Designing a nanobody against mannose-6-phosphate isomerase

The binder covers a patch of β-strands and adjoining loops on mannose-6-phosphate isomerase from Pseudomonadota, where prolines and other nonpolar residues lie among charged side chains.

The target sequence is: MLIRNYLDTPAIEKTIHDGEGLIKSRKLFGAEDFATNLRYVAQTELPPGASIGFHAHADAREEVYVIQYGTGRVRIDDQERPVRTGDVIVTHVGESHGLFNDSAAPLGVFVFWVAKQAEPSCG

The starting binder is a nanobody (VHH) of 116 residues: QLQLVESGGGLVQAGGSMRLSCAASGSIRGYLMGWHRQAPGKQRELVAAIRGEYTDYDDSVKGRFTISRDNTKNTVYLQMNSLKVEDTAVYYCARLRLTFDGPTYWGQGTQVTVSS

The two are predicted to dock like this:
Amino acid sequence: MLIRNYLDTPAIEKTIHDGEGLIKSRKLFGAEDFATNLRYVAQTELPPGASIGFHAHADAREEVYVIQYGTGRVRIDDQERPVRTGDVIVTHVGESHGLFNDSAAPLGVFVFWVAKQAEPSCG
Amino acid sequence: QLQLVESGGGLVQAGGSMRLSCAASGSIRGYLMGWHRQAPGKQRELVAAIRGEYTDYDDSVKGRFTISRDNTKNTVYLQMNSLKVEDTAVYYCARLRLTFDGPTYWGQGTQVTVSS
């Protein structure tokens, strides 16, 4: 049984994908914890003005943001829109995305991603 | 081109108080305003932010620092109480971007030095 509470996980302050400001990341599970293609589960908190920088992934994956608390803005490819508590945002394989806190309150998000089925190595 | 000018910095003994002011050359109404600081050898970090009636603080300053604003004077304040040597830094006022591609405007900074 794997149970972890993000409130008991120390945050690591870092810049993510060349975004603005230091954000608090709490990794709960990594690839070693799963038998499927689920690779990552974390809670991330963006202070006011901070961002997960706009980026694309080199590998094929789908990424999900679940807005836990607060408000902000998401960008996926060429579209940008507001997000609020309870929103679930999917970034499909090949899309670029970022998340930005334009408010004076913390923005909390659960992040997880699933790799597209592992391909046999060609090299 | 928005300009931000900080004032009120200087030398203060530990345990003392200081108030910083940030005068903007244009409207701050509706914008996300912040105070940041940069100590020698460290990255610039957010200290406090305000937008409308909402405020947020870095954990290291909660209960000691208060951010406020006067929209009619286009001015943002940082009241700093119970100052510690660790609060020594250059303090910057900012009007933070509200979009991914939007500008952030920074002041030139004001030095705050807390002596033991």
């Amino acid at each position: 049984m794997l149970i972890r509470n993000y409130l008991d996980t120390p945050a690591i302050e870092k810049t993510i994908h060349d975004g603005e400001g230091l954000i608090k990341s709490r990794k709960l599970f990594g690839a070693e914890d799963f038998a499927t293609n689920l690779r990552y589960v974390a809670q991330t908190e963006l202070p006011p003005g901070a961002s997960i920088g706009f980026h694309a992934h080199a590998d094929a994956r789908e990424e999900v943001y679940v807005i836990q608390y607060g408000t902000g803005r998401v960008r996926i490819d060429d579209q940008e829109r507001p997000v609020r508590t309870g929103d679930v945002i999917v970034t499909h394989v090949g899309e670029s995305h970022g998340l930005f806190n334009d408010s004076a309150a913390p923005l909390g998000v659960f992040v997880f991603w699933v790799a597209k089925q592992a391909e046999p190595s060609c090299g | 081109q928005l300009q931000l000018v900080e004032s009120g910095g200087g030398l203060v003994q530990a345990g003392g108080s200081m108030r910083l002011s940030c005068a903007a050359s244009g409207s701050i109404r509706g914008y996300l305003m912040g105070w940041h600081r940069q100590a020698p050898g460290k990255q610039r970090e957010l200290v406090a932010a305000i937008r409308g009636e909402y405020t947020d603080y870095d954990d290291s300053v909660k209960g000691r620092f208060t951010i406020s604003r006067d929209n009619t004077k286009n001015t943002v304040y940082l009241q700093m109480n119970s100052l510690k040597v660790e609060d020594t830094a250059v303090y910057y006022c900012a009007r933070l971007r509200l979009t991914f591609d939007g500008p952030t405007y920074w002041g030139q900074g004001t030095q705050v030095t807390v002596s033991s």

Residues are numbered sequentially along each chain, not by an antibody scheme, and both chains happen to have an F100. At the start, CDR1 and CDR2 face the target loops carrying P48 and D102 to P106, while CDR3 lies across target R75, E80 and G98 to F100. All structures and outcomes here are computed, and none is confirmed by experiment.

Step 1. The first substitutions are D56Y in CDR2 and L98R in CDR3. Binder D56 rests on target P48 and P106, while L98 only grazes target R73, F100 and D102. The predicted binding call is a gain, and the variant becomes the running best. Y56 covers the same prolines, R98 stays peripheral, and binder F100 gains a backbone hydrogen bond to target E80. An aromatic ring probably suits proline rings better than a carboxylate does, although either substitution could be responsible.

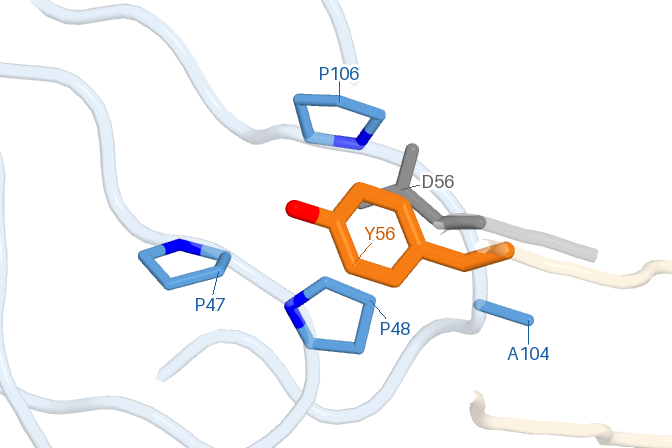
D56Y beside target P47, P48, A104 and P106, with the old side chain gray, the new one orange and target residues blue. Each close-up shows one of several predicted models, with close polar atoms joined by dashes; a bond that most other predictions lack is treated as absent in the text.

Step 2. R97E and T99Y both alter CDR3. Binder R97 forms a salt bridge with target E20 and leans on target F100; T99 brushes target E80 and F100. Predicted binding is worse than that of the running best, which is retained. E97 loses the bridge and most of the packing, and Y99 adds little. New packing of binder L96 against target G49 and F100 does not compensate. Placing an acid near target E20 is a likely cost.

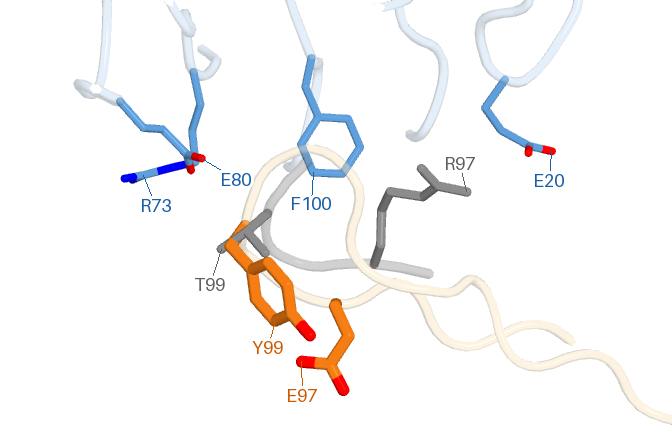
R97E and T99Y with target E20, R73, E80 and F100.

Step 3. A49E replaces a small CDR2 residue seated on target P48, and R97Y replaces the arginine that meets target E20 and F100. Modelled association is strongly disfavored relative to the running best, and both are dropped. The variant has no reliable placement on the target. Crowding a charge against P48 and giving up the salt bridge are both plausible causes.

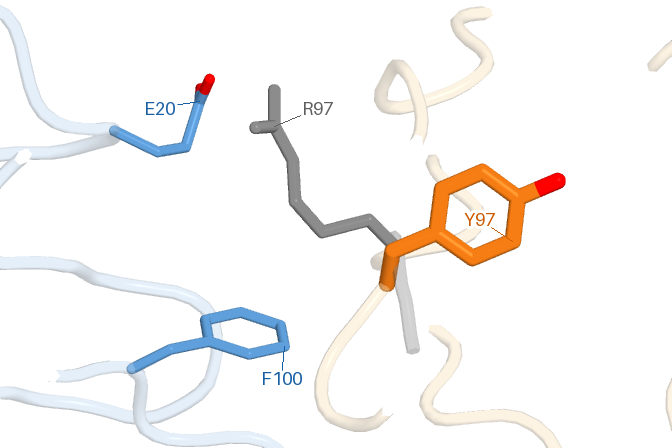
R97Y, overlaid on the earlier pose, with target E20 and F100.

Step 4. Consider Y56F with F100W. Binder Y56 covers target P48 and P106; binder F100 lies on target R75 and G98 to F100 and has a backbone hydrogen bond to E80. The pair leaves predicted binding about the same and is not adopted. F56 keeps both prolines, which suggests that the hydroxyl is dispensable. W100 holds only target G98 to F100. Elsewhere, binder R97 gains packing against target E20, while target D102 loses its packing with binder L32 and its salt bridge with binder R51.

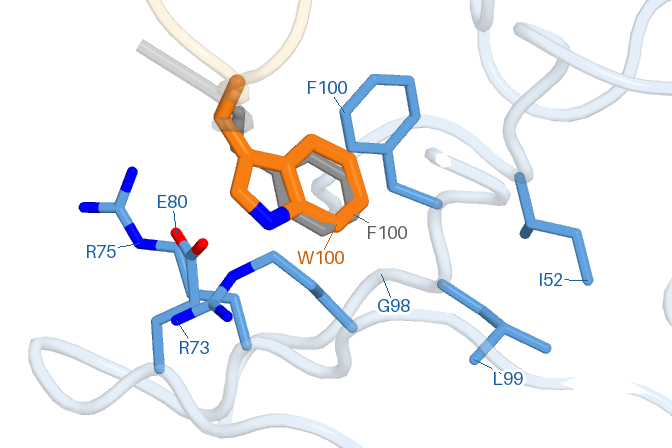
F100W amid target I52, R73, R75, E80 and G98 to F100.

Step 5. R51L and Y54V both lie in CDR2. Binder R51 engages target D102 through a salt bridge and a hydrogen bond to its backbone, while Y54 scarcely reaches target A104. The prediction is enhanced binding, so both join the running best. V54 settles against A104, and L51 skims target D102 to A104. Binder L32 no longer presses on D102, and binder F100 loses its hydrogen bond to target E80. A gain despite these losses suggests that compact nonpolar side chains suit this loop.

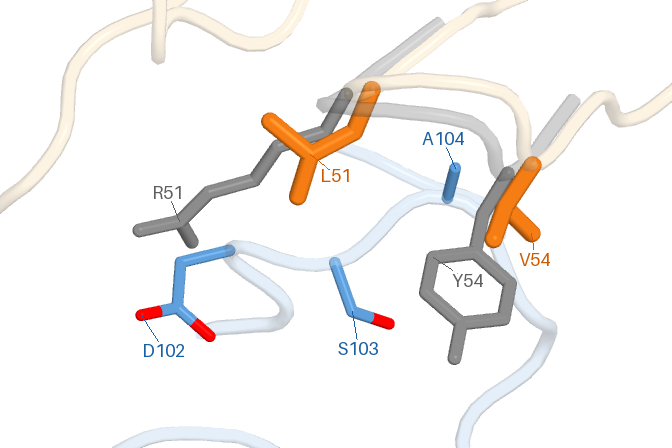
R51L and Y54V beside target D102, S103 and A104.

Step 6. Y56D and R98L restore two starting residues. Binder Y56 now spans target P47, P48 and P106, and R98 lightly touches target R73, F100 and D102. The calculations indicate that the pair strongly disfavors complex formation, so it is discarded. D56 misses P47, L98 remains marginal, and binder F100 loses its packing against target E80. Binder E45 also comes close to the like charge of target E13. The result agrees with step 1, again without separating the two positions.

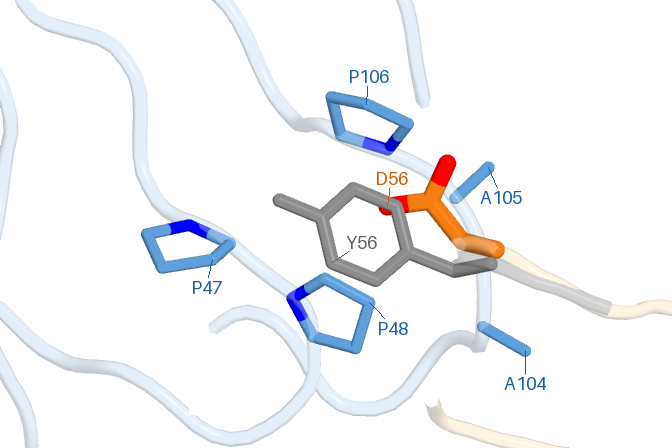
Y56D with target P47, P48 and A104 to P106.

Step 7. L32T in CDR1 accompanies F100W. Binder L32 contacts target P48, S103 and A104, and binder F100 sits among target V74, R75, E80 and G98 to F100. The computed call is a loss, and the running best stands. T32 keeps only A104. W100 gives up packing on V74 and E80 but reaches target F54 and makes a backbone hydrogen bond to E80. Since tryptophan appears tolerated in step 4, the smaller, more polar threonine is the likelier cause.

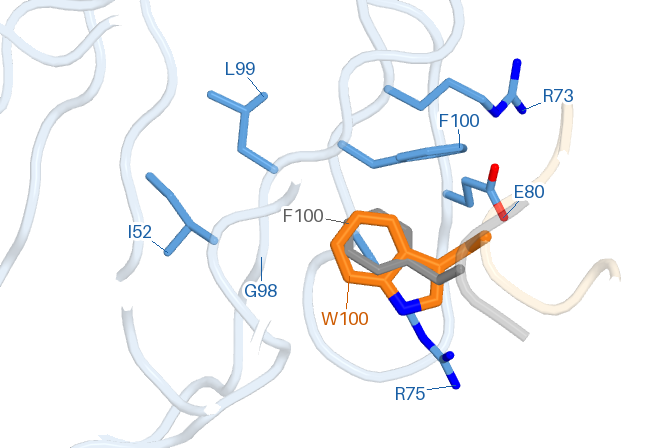
F100W with target I52, R73, R75, E80 and G98 to F100.

Step 8. L51K and Y56D put charges into CDR2, where L51 skims target D102 to A104 and Y56 covers the three target prolines. Binding is expected to be worse than that of the running best, so neither is kept. K51 donates a hydrogen bond to the backbone of D102, and binder L32 regains its packing there, but D56 again misses target P47. The added contacts apparently fail to repay the loss of the ring.

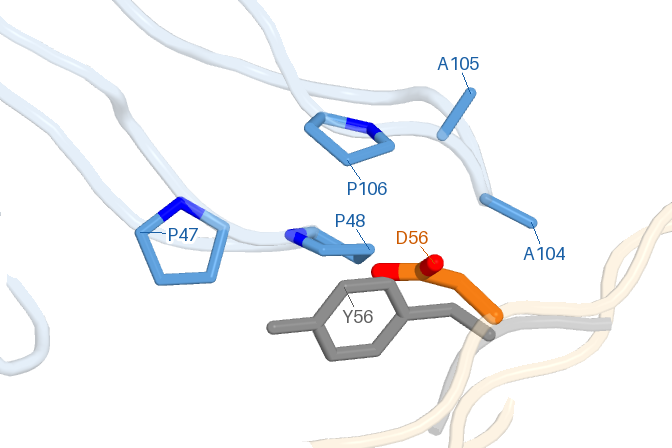
Y56D facing target P47, P48 and A104 to P106.

Step 9. T99W and F100S move the aromatic side chain one place along CDR3. Binder T99 hardly meets the target, whereas binder F100 fills the site between target R75 and F100. Predicted association is strongly disfavored relative to the running best, and the variant is set aside. W99 takes over much of the site and forms a hydrogen bond with target E80, but S100 makes no lasting contact, and binder D101 loses its salt bridge to target R75. The ring's place along the loop therefore seems to matter.

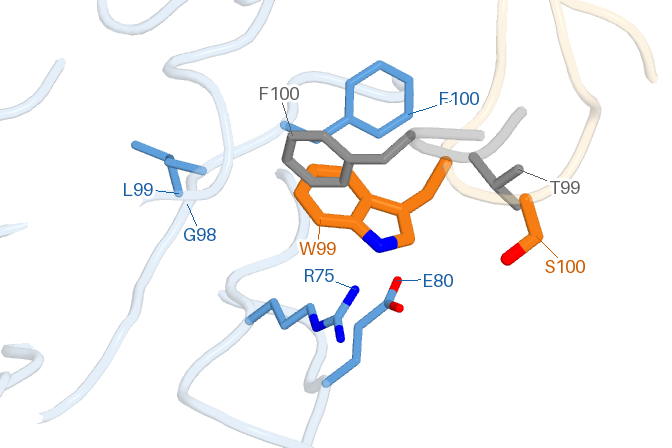
T99W and F100S with target R75, E80 and G98 to F100, the earlier binder overlaid on the new pose.

Step 10. Take R98Y with F100E. Binder R98 grazes target R73, F100 and D102, while binder F100 lies against the strands carrying target R75, E80 and L99. The pair greatly hurts predicted binding and is dropped. No dependable pose emerges, so the new contacts are unknown. Glutamate probably fits poorly because it removes a broad nonpolar face and brings negative charge toward E80.

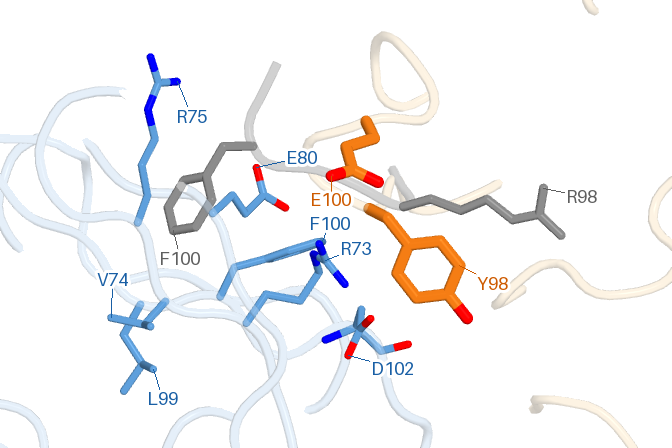
R98Y and F100E, overlaid on the earlier pose, with target R73 to R75, E80, L99, F100 and D102.

Step 11. Y56L changes the residue covering the target prolines, and T99M changes one that brushes target E80 and F100. The prediction is sharply reduced binding, and the running best is unchanged. The variant cannot be positioned with confidence, so contacts offer no explanation. Hydrophobicity without a flat ring may be insufficient at position 56, although methionine could share the blame.

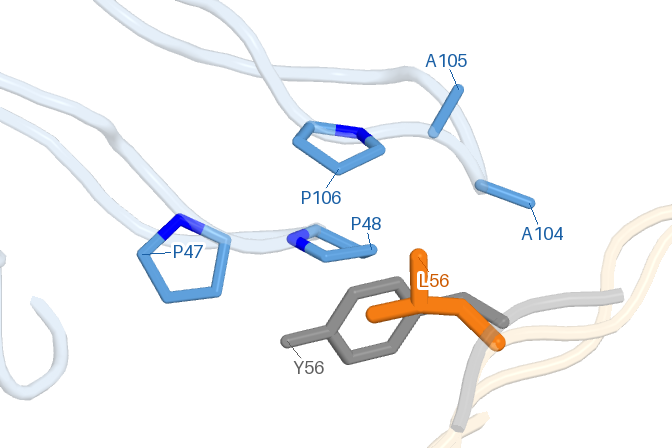
Y56L with target P47, P48 and A104 to P106.

Step 12. V54L and Y56T alter the CDR2 residues resting on target A104 and on the prolines, respectively. The calculations show complex formation to be much less favorable, and neither is retained. L54 extends to target A105, while T56 keeps P48 and P106 and forms a hydrogen bond to the backbone of A104. Like aspartate, however, threonine misses target P47, which again points to the value of a broad ring.

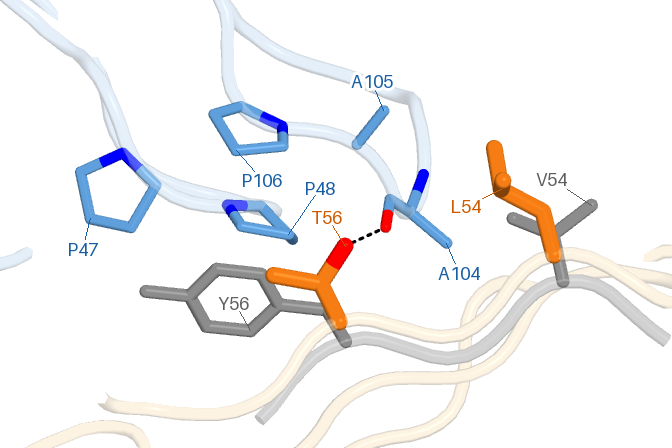
V54L and Y56T beside target P47, P48 and A104 to P106.

Step 13. R98I and T99F make CDR3 more hydrophobic. Both old residues touch the target only lightly, R98 at target R73, F100 and D102, and T99 at target E80 and F100. The predicted call is a loss, so the pair is discarded. The new residues make the same faint contacts, but binder E45 and D58 now approach target E13. Repulsion between these acids may contribute, though the local contacts explain little.

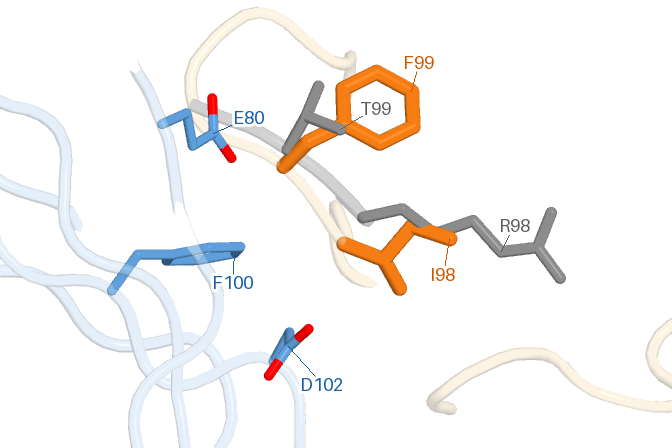
R98I and T99F with target E80, F100 and D102.

Step 14. V54Y returns tyrosine to the position resting on target A104, and R98I again replaces the peripheral arginine. Modelled binding is worse than that of the running best, which stays in place. Y54 makes only glancing contact with A104, I98 remains marginal, and binder E45 again nears target E13. Every variant that removes R98 fares worse, hinting that its charge helps, but it is never changed alone.

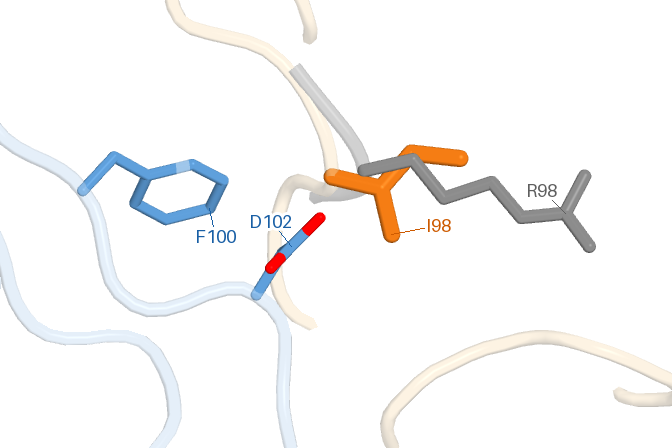
R98I beside target F100 and D102.

Step 15. L96H and T99S alter two lightly engaged CDR3 residues: L96 grazes target P48 and G49, and T99 grazes target E80 and F100. Predicted association is favored over the running best, and both are carried forward. H96 lies against G49, S99 stays peripheral, and binder F100 recovers its backbone hydrogen bond to E80. Glycine leaves its backbone accessible to a flat ring, and serine may let the loop settle, but their contributions cannot be separated.

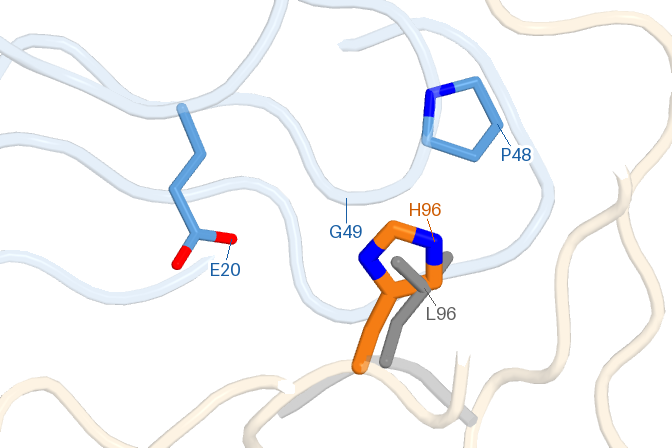
L96H with target E20, P48 and G49.

Step 16. I50Y changes a CDR2 residue with no persistent target contact, and F100R replaces the ring seated among target V74, R75, E80 and G98 to F100. The calculations indicate that the pair strongly disfavors complex formation, and it is not kept. No trustworthy pose results. Arginine may lose the ring's packing and be repelled by R75, while tyrosine could disturb CDR2.

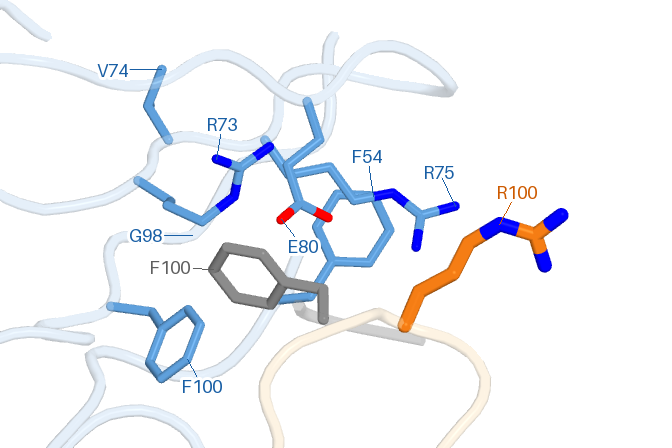
F100R, overlaid on the earlier pose, with target F54, R73 to R75, E80, G98 and F100.

The best design overall comes from step 15. It carries R51L, Y54V, D56Y, L96H, L98R and T99S, has a confidently modelled interface, and is predicted to bind far better than the starting nanobody.

Its sequence is: QLQLVESGGGLVQAGGSMRLSCAASGSIRGYLMGWHRQAPGKQRELVAAILGEVTYYDDSVKGRFTISRDNTKNTVYLQMNSLKVEDTAVYYCARHRRSFDGPTYWGQGTQVTVSS

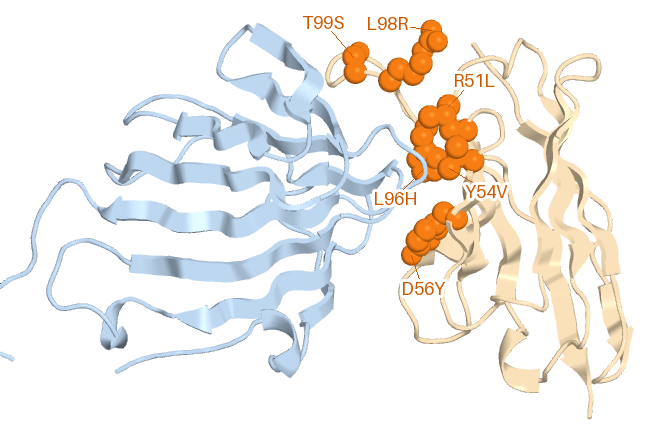
The final complex, with the target pale blue, the binder pale orange and the side chains that differ from the start as orange spheres.

The predictions favor a binder with two aromatic anchors. One, at position 56, covers target P48 and P106, with tyrosine or apparently phenylalanine. The other, at position 100, lies on the strands around target R75 and G98 to F100, where phenylalanine serves and tryptophan may be tolerated. Nonpolar binder residues L32, A49, L51 and V54 line the target loops at P48, S103 and A104, and binder H96 covers target G49.

The favored designs also keep several charges in CDR3. Binder D101 pairs with target R75, and R98 remains at the rim. Binder R97 rests on target F100, pairing with target E20 early on and forming a hydrogen bond with target S51 in the final model. Because substitutions come in pairs, each individual preference is an inference. With that caution, the predictions argue against nonaromatic residues at binder positions 56 and 100, acids at 49 and 97, a small polar residue at 32, bulky residues at 99, and the removal of either R97 or R98.